Nanobody design against a Pseudonocardia Asp23 family protein

The target is an Asp23 family protein from Pseudonocardia, or possibly one domain of it: MNDIDVTDMNDTDIPVPPESGSCADTTHQAAAAVAAAVRACPLVAGLHPGDRDHTRTDHPDRDPVLGVRLDAGTVVVGVVGYHPTRVEDLARAVRRAVRGLHPDADVTVCVEDMLPTGPEPQ

The starting binder is a nanobody, numbered sequentially along its chain: QVQLQESGGGLVQAGGSLRLSCAASGHTVSRINMGWFRQAPGKEREFVGAILGSDDFTSYADSVKDRFTISRDNAKNTVYLEMNNLKPEDTAVYYCAAVKNPYYLVRYPHLYDYWGQGTQVTVSS

This is the structural model for those sequences.
């Protein structure tokens, strides 16, 4: 299992972090879990880092998690949805998915694009 | 710019297995999002599944979930569709496709920019 590291404990824990690299690894793993939960939403067509490429979680050795940024107590998610979904319904679904992992998180949802579900008219 | 070539199609008995390959050129499969579609005669092109270029996240149509698996071999610049427990209803031409925009992992054919030529899969009863 992925528990060779003694703690994949959350970023809010008080205990001393485990050995080298664990903070960046823990943050990246948490962001990846959020990304997976959001991508599982049927209303979500993708994750997007925003126009300024700031909604992301970087790691020195791994590919960044695009569309998820973890600020202390806040989760920022950039998403792409499908027409004719209402932006409010998309945001609500995304927030619910994130709170399934982090029930007390303050969740900011940035809707970056909305794609058609069928061929362009005319 | 991206060129896609499917292979591995053929005739297989119901309950059998088949693995399709999609070789890419002009771009690395680790940097683009790829999908598999199928089209039976007289029907619209139907989403089968997709894989995100930057990691192993995959998404599948309900009709093939738990029977089909998409994977990637970056060294060979190839994406695979492993099909198990095949049924006559799976008979179709199978296409691989790619999306230029790295942020889209989508199920609708009109959102894909590049397409292979297709490979026939026939499942006999």
């Amino acid at each position: 299992m992925n528990d060779i590291d003694v703690t994949d404990m959350n970023d809010t824990d008080i205990p001393v972090p485990p050995e080298s690299g664990s903070c960046a690894d823990t943050t990246h793993q948490a962001a990846a879990a959020v990304a997976a939960a959001v991508r599982a939403c049927p209303l979500v067509a993708g994750l997007h880092p925003g126009d300024r490429d700031h909604t992301r979680t970087d790691h020195p050795d791994r590919d960044p998690v695009l569309g998820v940024r973890l600020d202390a107590g806040t989760v920022v998610v950039g998403v792409v949805g499908y027409h004719p979904t209402r932006v409010e319904d998309l945001a609500r679904a995304v927030r619910r998915a994130v709170r399934g992992l982090h029930p007390d998180a303050d969740v900011t949802v940035c809707v970056e694009d909305m794609l058609p579900t069928g061929p362009e008219p005319q | 710019q991206v060129q896609l070539q499917e292979s591995g199609g053929g005739l297989v008995q119901a309950g059998g297995s088949l693995r399709l390959s999609c070789a890419a050129s002009g771009h690395t499969v680790s940097r683009i999002n790829m999908g598999w579609f199928r089209q039976a005669p007289g029907k619209e092109r139907e989403f089968v599944g997709a894989i995100l270029g930057s990691d192993d996240f995959t998404s599948y149509a309900d009709s093939v979930k738990d029977r089909f698996t998409i994977s990637r071999d970056n060294a060979k610049n190839t994406v695979y569709l492993e099909m198990n427990n095949l049924k006559p209803e799976d008979t179709a031409v199978y296409y691989c496709a790619a999306v230029k925009n790295p942020y889209y992992l989508v199920r609708y054919p009109h959102l894909y920019d590049y397409w292979g030529q297709g490979t026939q899969v026939t499942v006999s009863s």

All structures and binding outcomes here come from computational prediction, and none has been measured.

Trial 1 makes the replacement Y103I in the binder's CDR3. Y103 lies against target H48, P49 and L66 and forms a backbone-to-backbone hydrogen bond with target L47. The variant ranks lower than the starting design, which remains the current lead. No reliable pose emerges, but a short, branched isoleucine probably cannot cover the surface that the flat ring does.

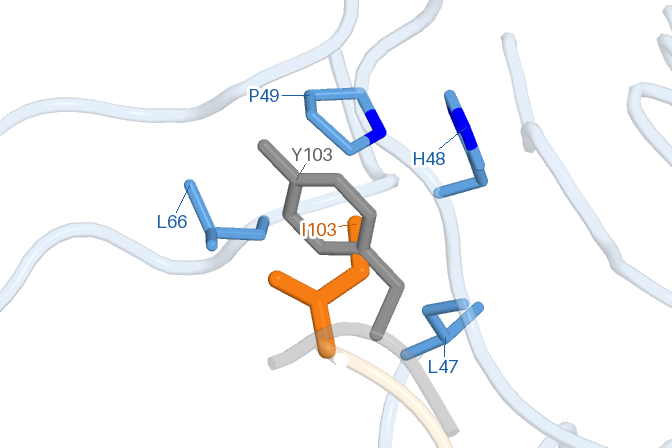
Y103I beside target L47, H48, P49 and L66, with the old side chain in gray, the new one in orange and target residues in blue. Here and below, any dashes link polar atoms that lie close in one sampled model; some don't hold up in repeat predictions, and the text doesn't count them.

Trial 2 tries F57W in CDR2, where the phenylalanine rests on A36 and R39 of a target helix. The result is a large predicted gain, and this becomes the current lead. W57 packs against target R39 and picks up no new partner, so the contacts alone do not explain the gain. The broader indole may offer a better face for the arginine to lie on.

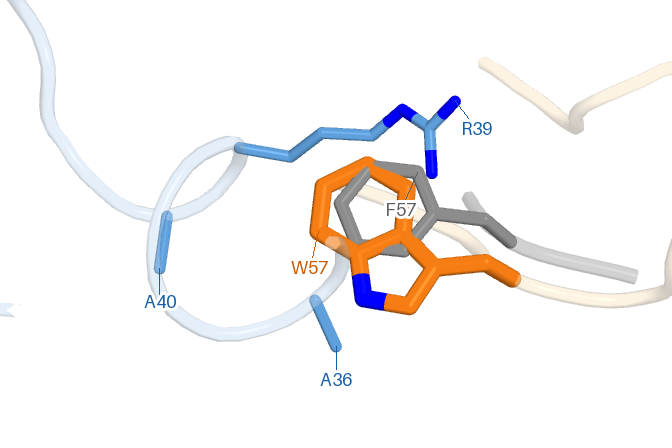
F57W with target A36, R39 and A40.

Trial 3 combines R31K in CDR1 with Y104R in CDR3. R31 has no consistent target contact, whereas Y104 packs against target V80 and L115 and hydrogen-bonds to target D113. The pair ranks far lower and is dropped. It cannot be docked with confidence. Putting a charge against those hydrophobic residues is the likelier cause, although neither replacement is tested alone.

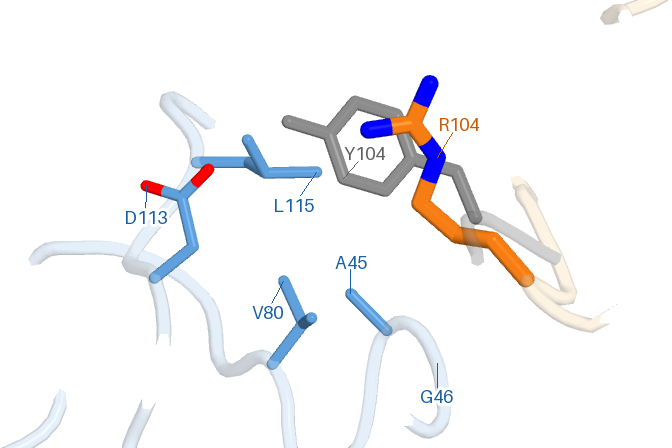
Y104R, overlaid on the earlier design's pose, with target V80, D113 and L115.

Trial 4 pairs Y104D with Y108R, both in CDR3. Y104 touches target V80, D113 and L115, and Y108 sits on target Y82 and T117. Together they are expected to reduce affinity sharply, and the current lead stands. The binding mode is uncertain. Aspartate could repel target D113, and both positions lose an aromatic ring, so either change could be responsible.

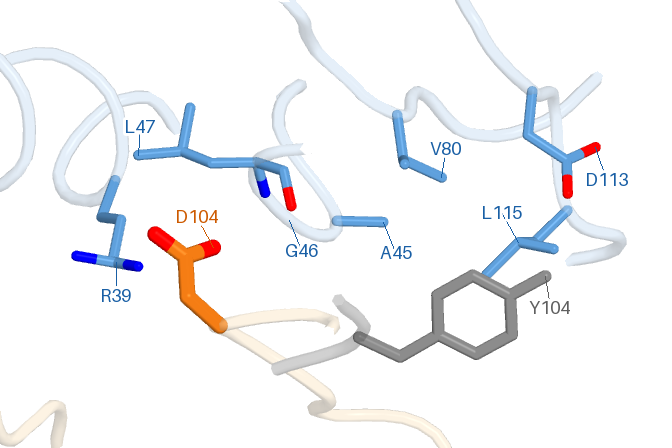
Y104D, overlaid on the earlier design's pose, with target residues including V80, D113 and L115.

Trial 5 introduces Y103W and Y104F, replacing the binder tyrosines that meet target L47, H48, P49 and L66 and target V80, D113 and L115, respectively. The combination is predicted to be strongly deleterious and is not kept. Again there is no dependable pose. Tryptophan may be too bulky, and phenylalanine lacks the hydroxyl that presumably bonds to target D113. Keeping both positions aromatic is evidently not enough.

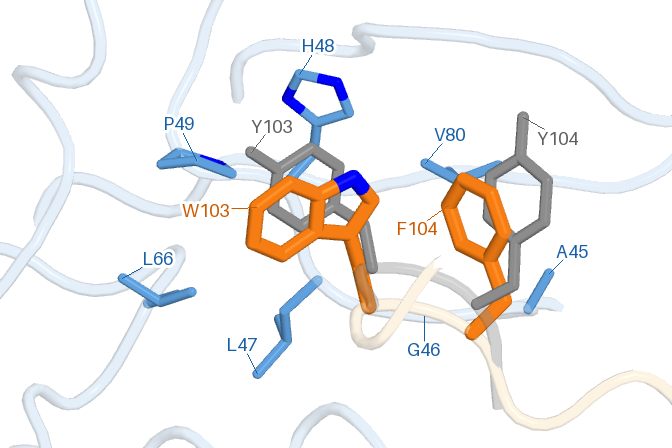
Y103W and Y104F with target residues including L47, H48, P49, L66 and V80.

Trial 6 makes L105F in CDR3, where the leucine's only contact is a main-chain hydrogen bond to the backbone of target A45. The variant ranks higher and takes over as the current lead. F105 preserves that bond and also reaches target R39. The ring probably adds packing at a position that had contributed only through its backbone.

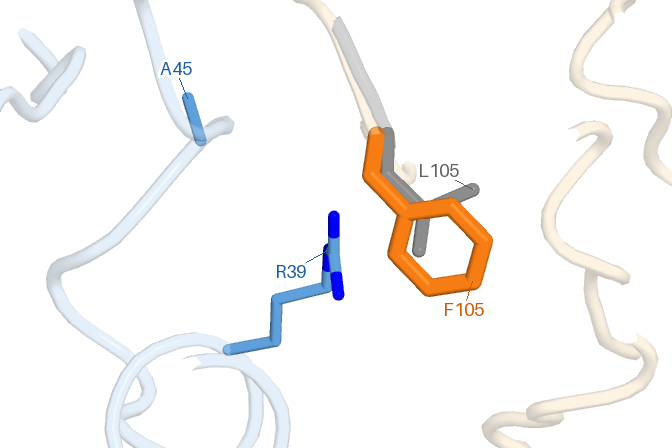
L105F with target R39 and A45.

Trial 7 tests R31Y, at a CDR1 residue with no persistent hold on the target. The replacement is predicted to be neutral, so R31 stays. Y31 finds no stable partner either, which suggests that this position contributes little in the current lead.

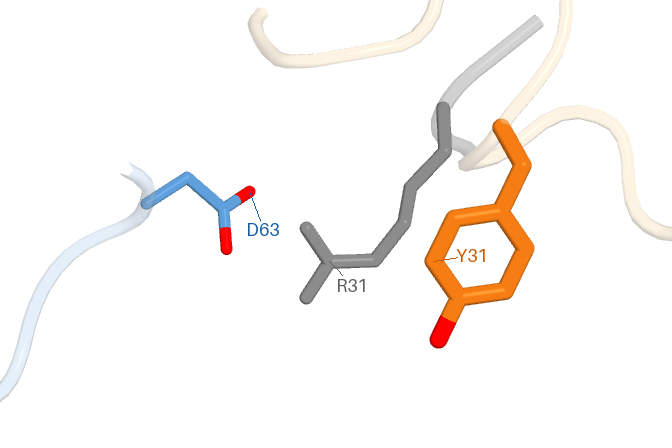
R31Y near target D63.

Trial 8 makes V106M in CDR3, where the valine fits against target A45 and Y82. A large predicted loss follows, and V106 is retained. M106 leaves both partners for target L115. Elsewhere, binder D55 gains a salt bridge to target R39 and binder R107 a backbone hydrogen bond to target Y82, but these do not compensate. The site seems to suit a compact side chain better than a long, flexible one.

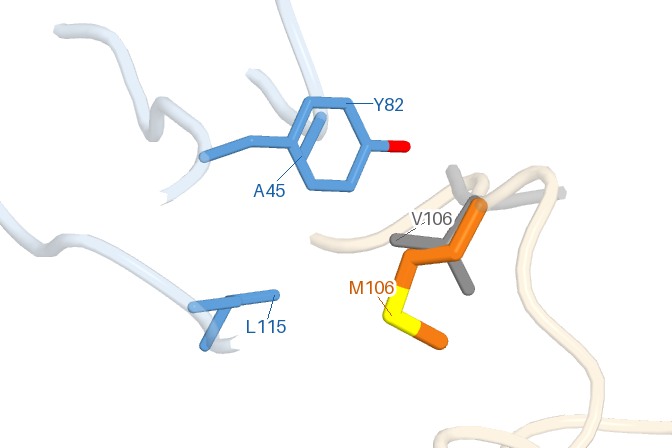
V106M with target A45, Y82 and L115.

Trial 9 joins Y103N with Y108T. Y103 bonds to the backbone of target L47 and covers target H48, P49 and L66, while Y108 contacts target Y82 and T117. This design ranks far below the current lead and is set aside. Its placement on the target is unresolved. Small polar residues probably leave both patches poorly covered, though their separate effects are unknown.

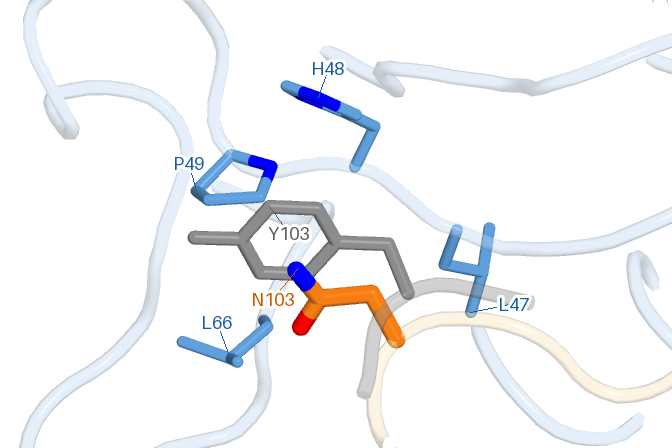
Y103N with target L47, H48, P49 and L66.

Trial 10 combines S54N in CDR2 with L111V in CDR3. S54 only grazes target D63, and L111 packs against target L115. The pair is expected to reduce affinity greatly and is not carried forward. N54 brushes target D63, P64 and L66, while V111 makes only glancing contact with target L115 and P116. Lost hydrophobic reach at binder position 111 is a plausible cause, but the asparagine may share the blame.

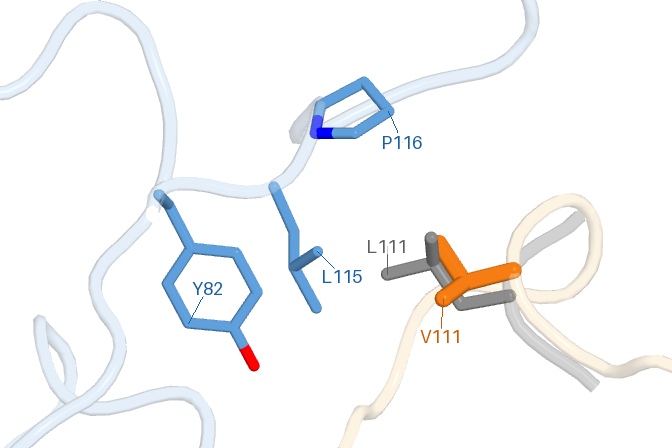
L111V with target Y82, L115 and P116.

Trial 11 makes Y108W on its own, replacing the CDR3 tyrosine that rests on target Y82 and T117. It ranks lower, leaving the current lead unchanged. W108 still meets target Y82 but loses T117, so the larger ring may be the wrong shape to engage both.

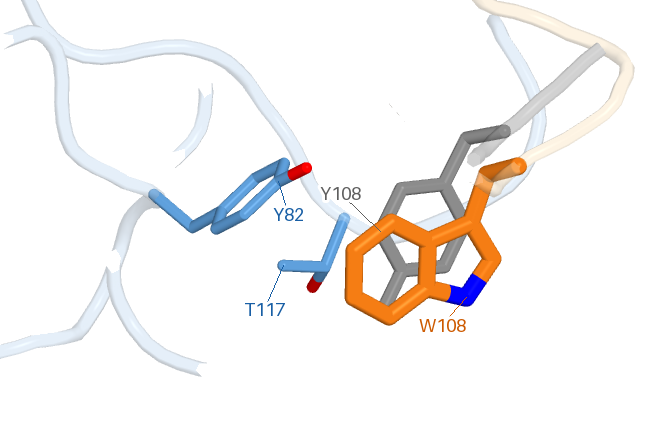
Y108W with target Y82 and T117.

Trial 12 tries Y108M, at the same contact with target Y82 and T117. The replacement is predicted to be strongly deleterious, and the tyrosine stays. M108 touches both target residues, so the list of partners does not account for the result. A flexible chain may simply pack less well here than a rigid, flat ring.

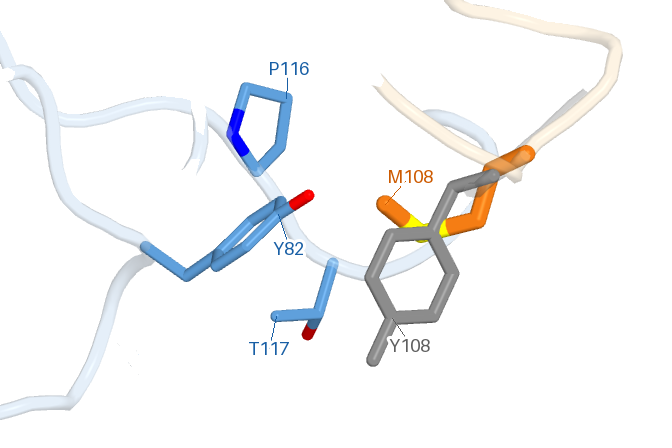
Y108M with target Y82, P116 and T117.

Trial 13 brings together L52W and S54T in CDR2. L52 packs against target R39, and S54 lightly touches target D63. The pair gives a predicted gain and becomes the current lead. W52 spans target R39 and L47, T54 settles against target D63, and binder D55 forms a salt bridge with R39. Fuller contact across this loop probably helps, but neither replacement can be credited separately.

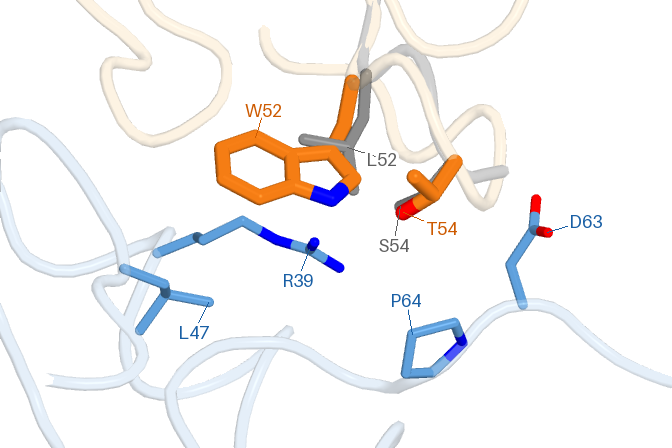
L52W and S54T with target R39, L47, D63 and P64.

Trial 14 makes Y108I, where the tyrosine still lies on target Y82 and T117. The variant ranks far lower and is discarded. I108 keeps both partners, but other contacts shift. Binder W52 loses target R39 and L47, and binder H110 loses its hydrogen bond to the backbone of target G118. Binder T54 gains a hydrogen bond to target D63, and binder F105 gains packing on target R39 and G46. As with methionine, the likely problem is the missing ring, whose absence may alter how the whole binder sits.

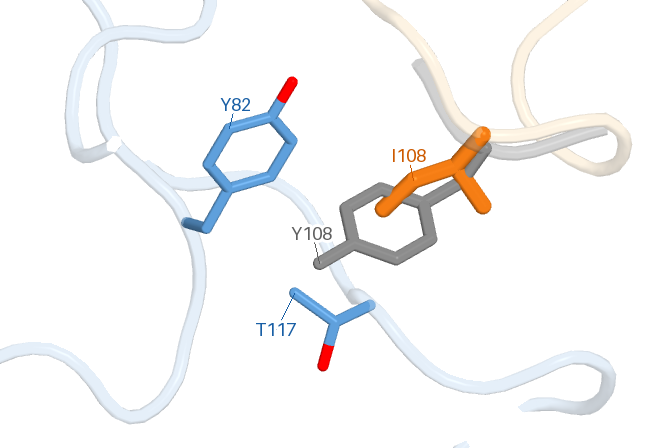
Y108I with target Y82 and T117.

Trial 15 tests W52D in CDR2, where the tryptophan covers target R39 and L47. Predicted binding is essentially unchanged, so W52 stays. D52 gives up that packing and forms a salt bridge with target R39. Charge pairing appears to be roughly an even trade for the aromatic contact.

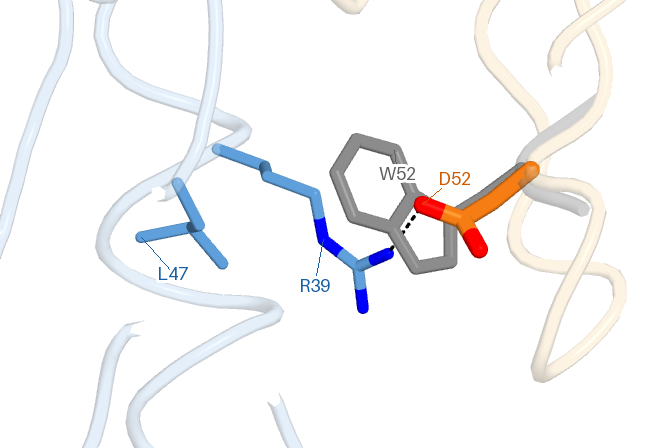
W52D with target R39 and L47.

The best design overall is the one from trial 13, which carries L52W, S54T, F57W and L105F. It ranks far higher than the start and has a confidently predicted interface. Its sequence is: QVQLQESGGGLVQAGGSLRLSCAASGHTVSRINMGWFRQAPGKEREFVGAIWGTDDWTSYADSVKDRFTISRDNAKNTVYLEMNNLKPEDTAVYYCAAVKNPYYFVRYPHLYDYWGQGTQVTVSS

In its model, binder W57 covers target A36, R39 and A40, and binder R31 forms a salt bridge with target D63. Binder F105 shows only its backbone bond to target A45, so the packing on R39 seen in trial 6 is not a constant feature.

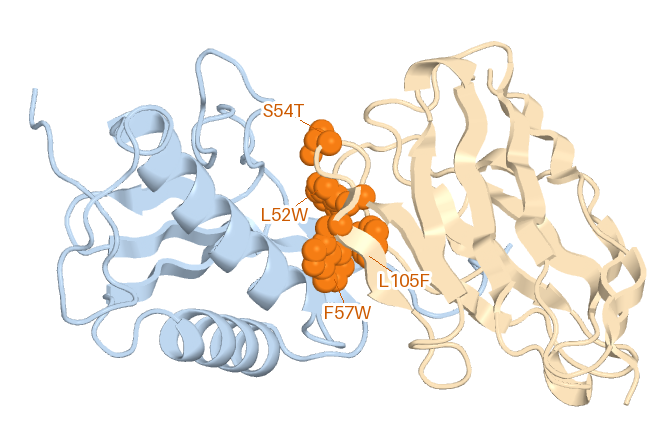
The final complex, with the target in pale blue, the binder in pale orange and side chains that differ from the start as orange spheres.

For this target, the predictions favor keeping most of CDR3 as it is. Binder Y103 covers target H48, P49 and L66, Y104 combines packing on target V80 and L115 with a hydrogen bond to target D113, and Y108 lies on target Y82 and T117. Tyrosine is the best residue tried at each, with the clearest evidence at 108, since 104 is only ever changed alongside another position. They also favor a compact valine at binder 106 and, less certainly, leucine at 111. The backbone bonds to target A45 and L47 and the hold of binder H110 on target P116 through P119 look worth preserving, though H110 is never varied.

The predicted gains lie mainly around target R39, with tryptophan at binder 57, phenylalanine at 105, and tryptophan at 52 together with threonine at 54. Aspartate serves about equally well at 52. The predictions argue against aliphatic residues or tryptophan at binder 108, isoleucine at 103 and methionine at 106. On the evidence of paired replacements only, they also discourage charged or small polar residues in place of these three tyrosines.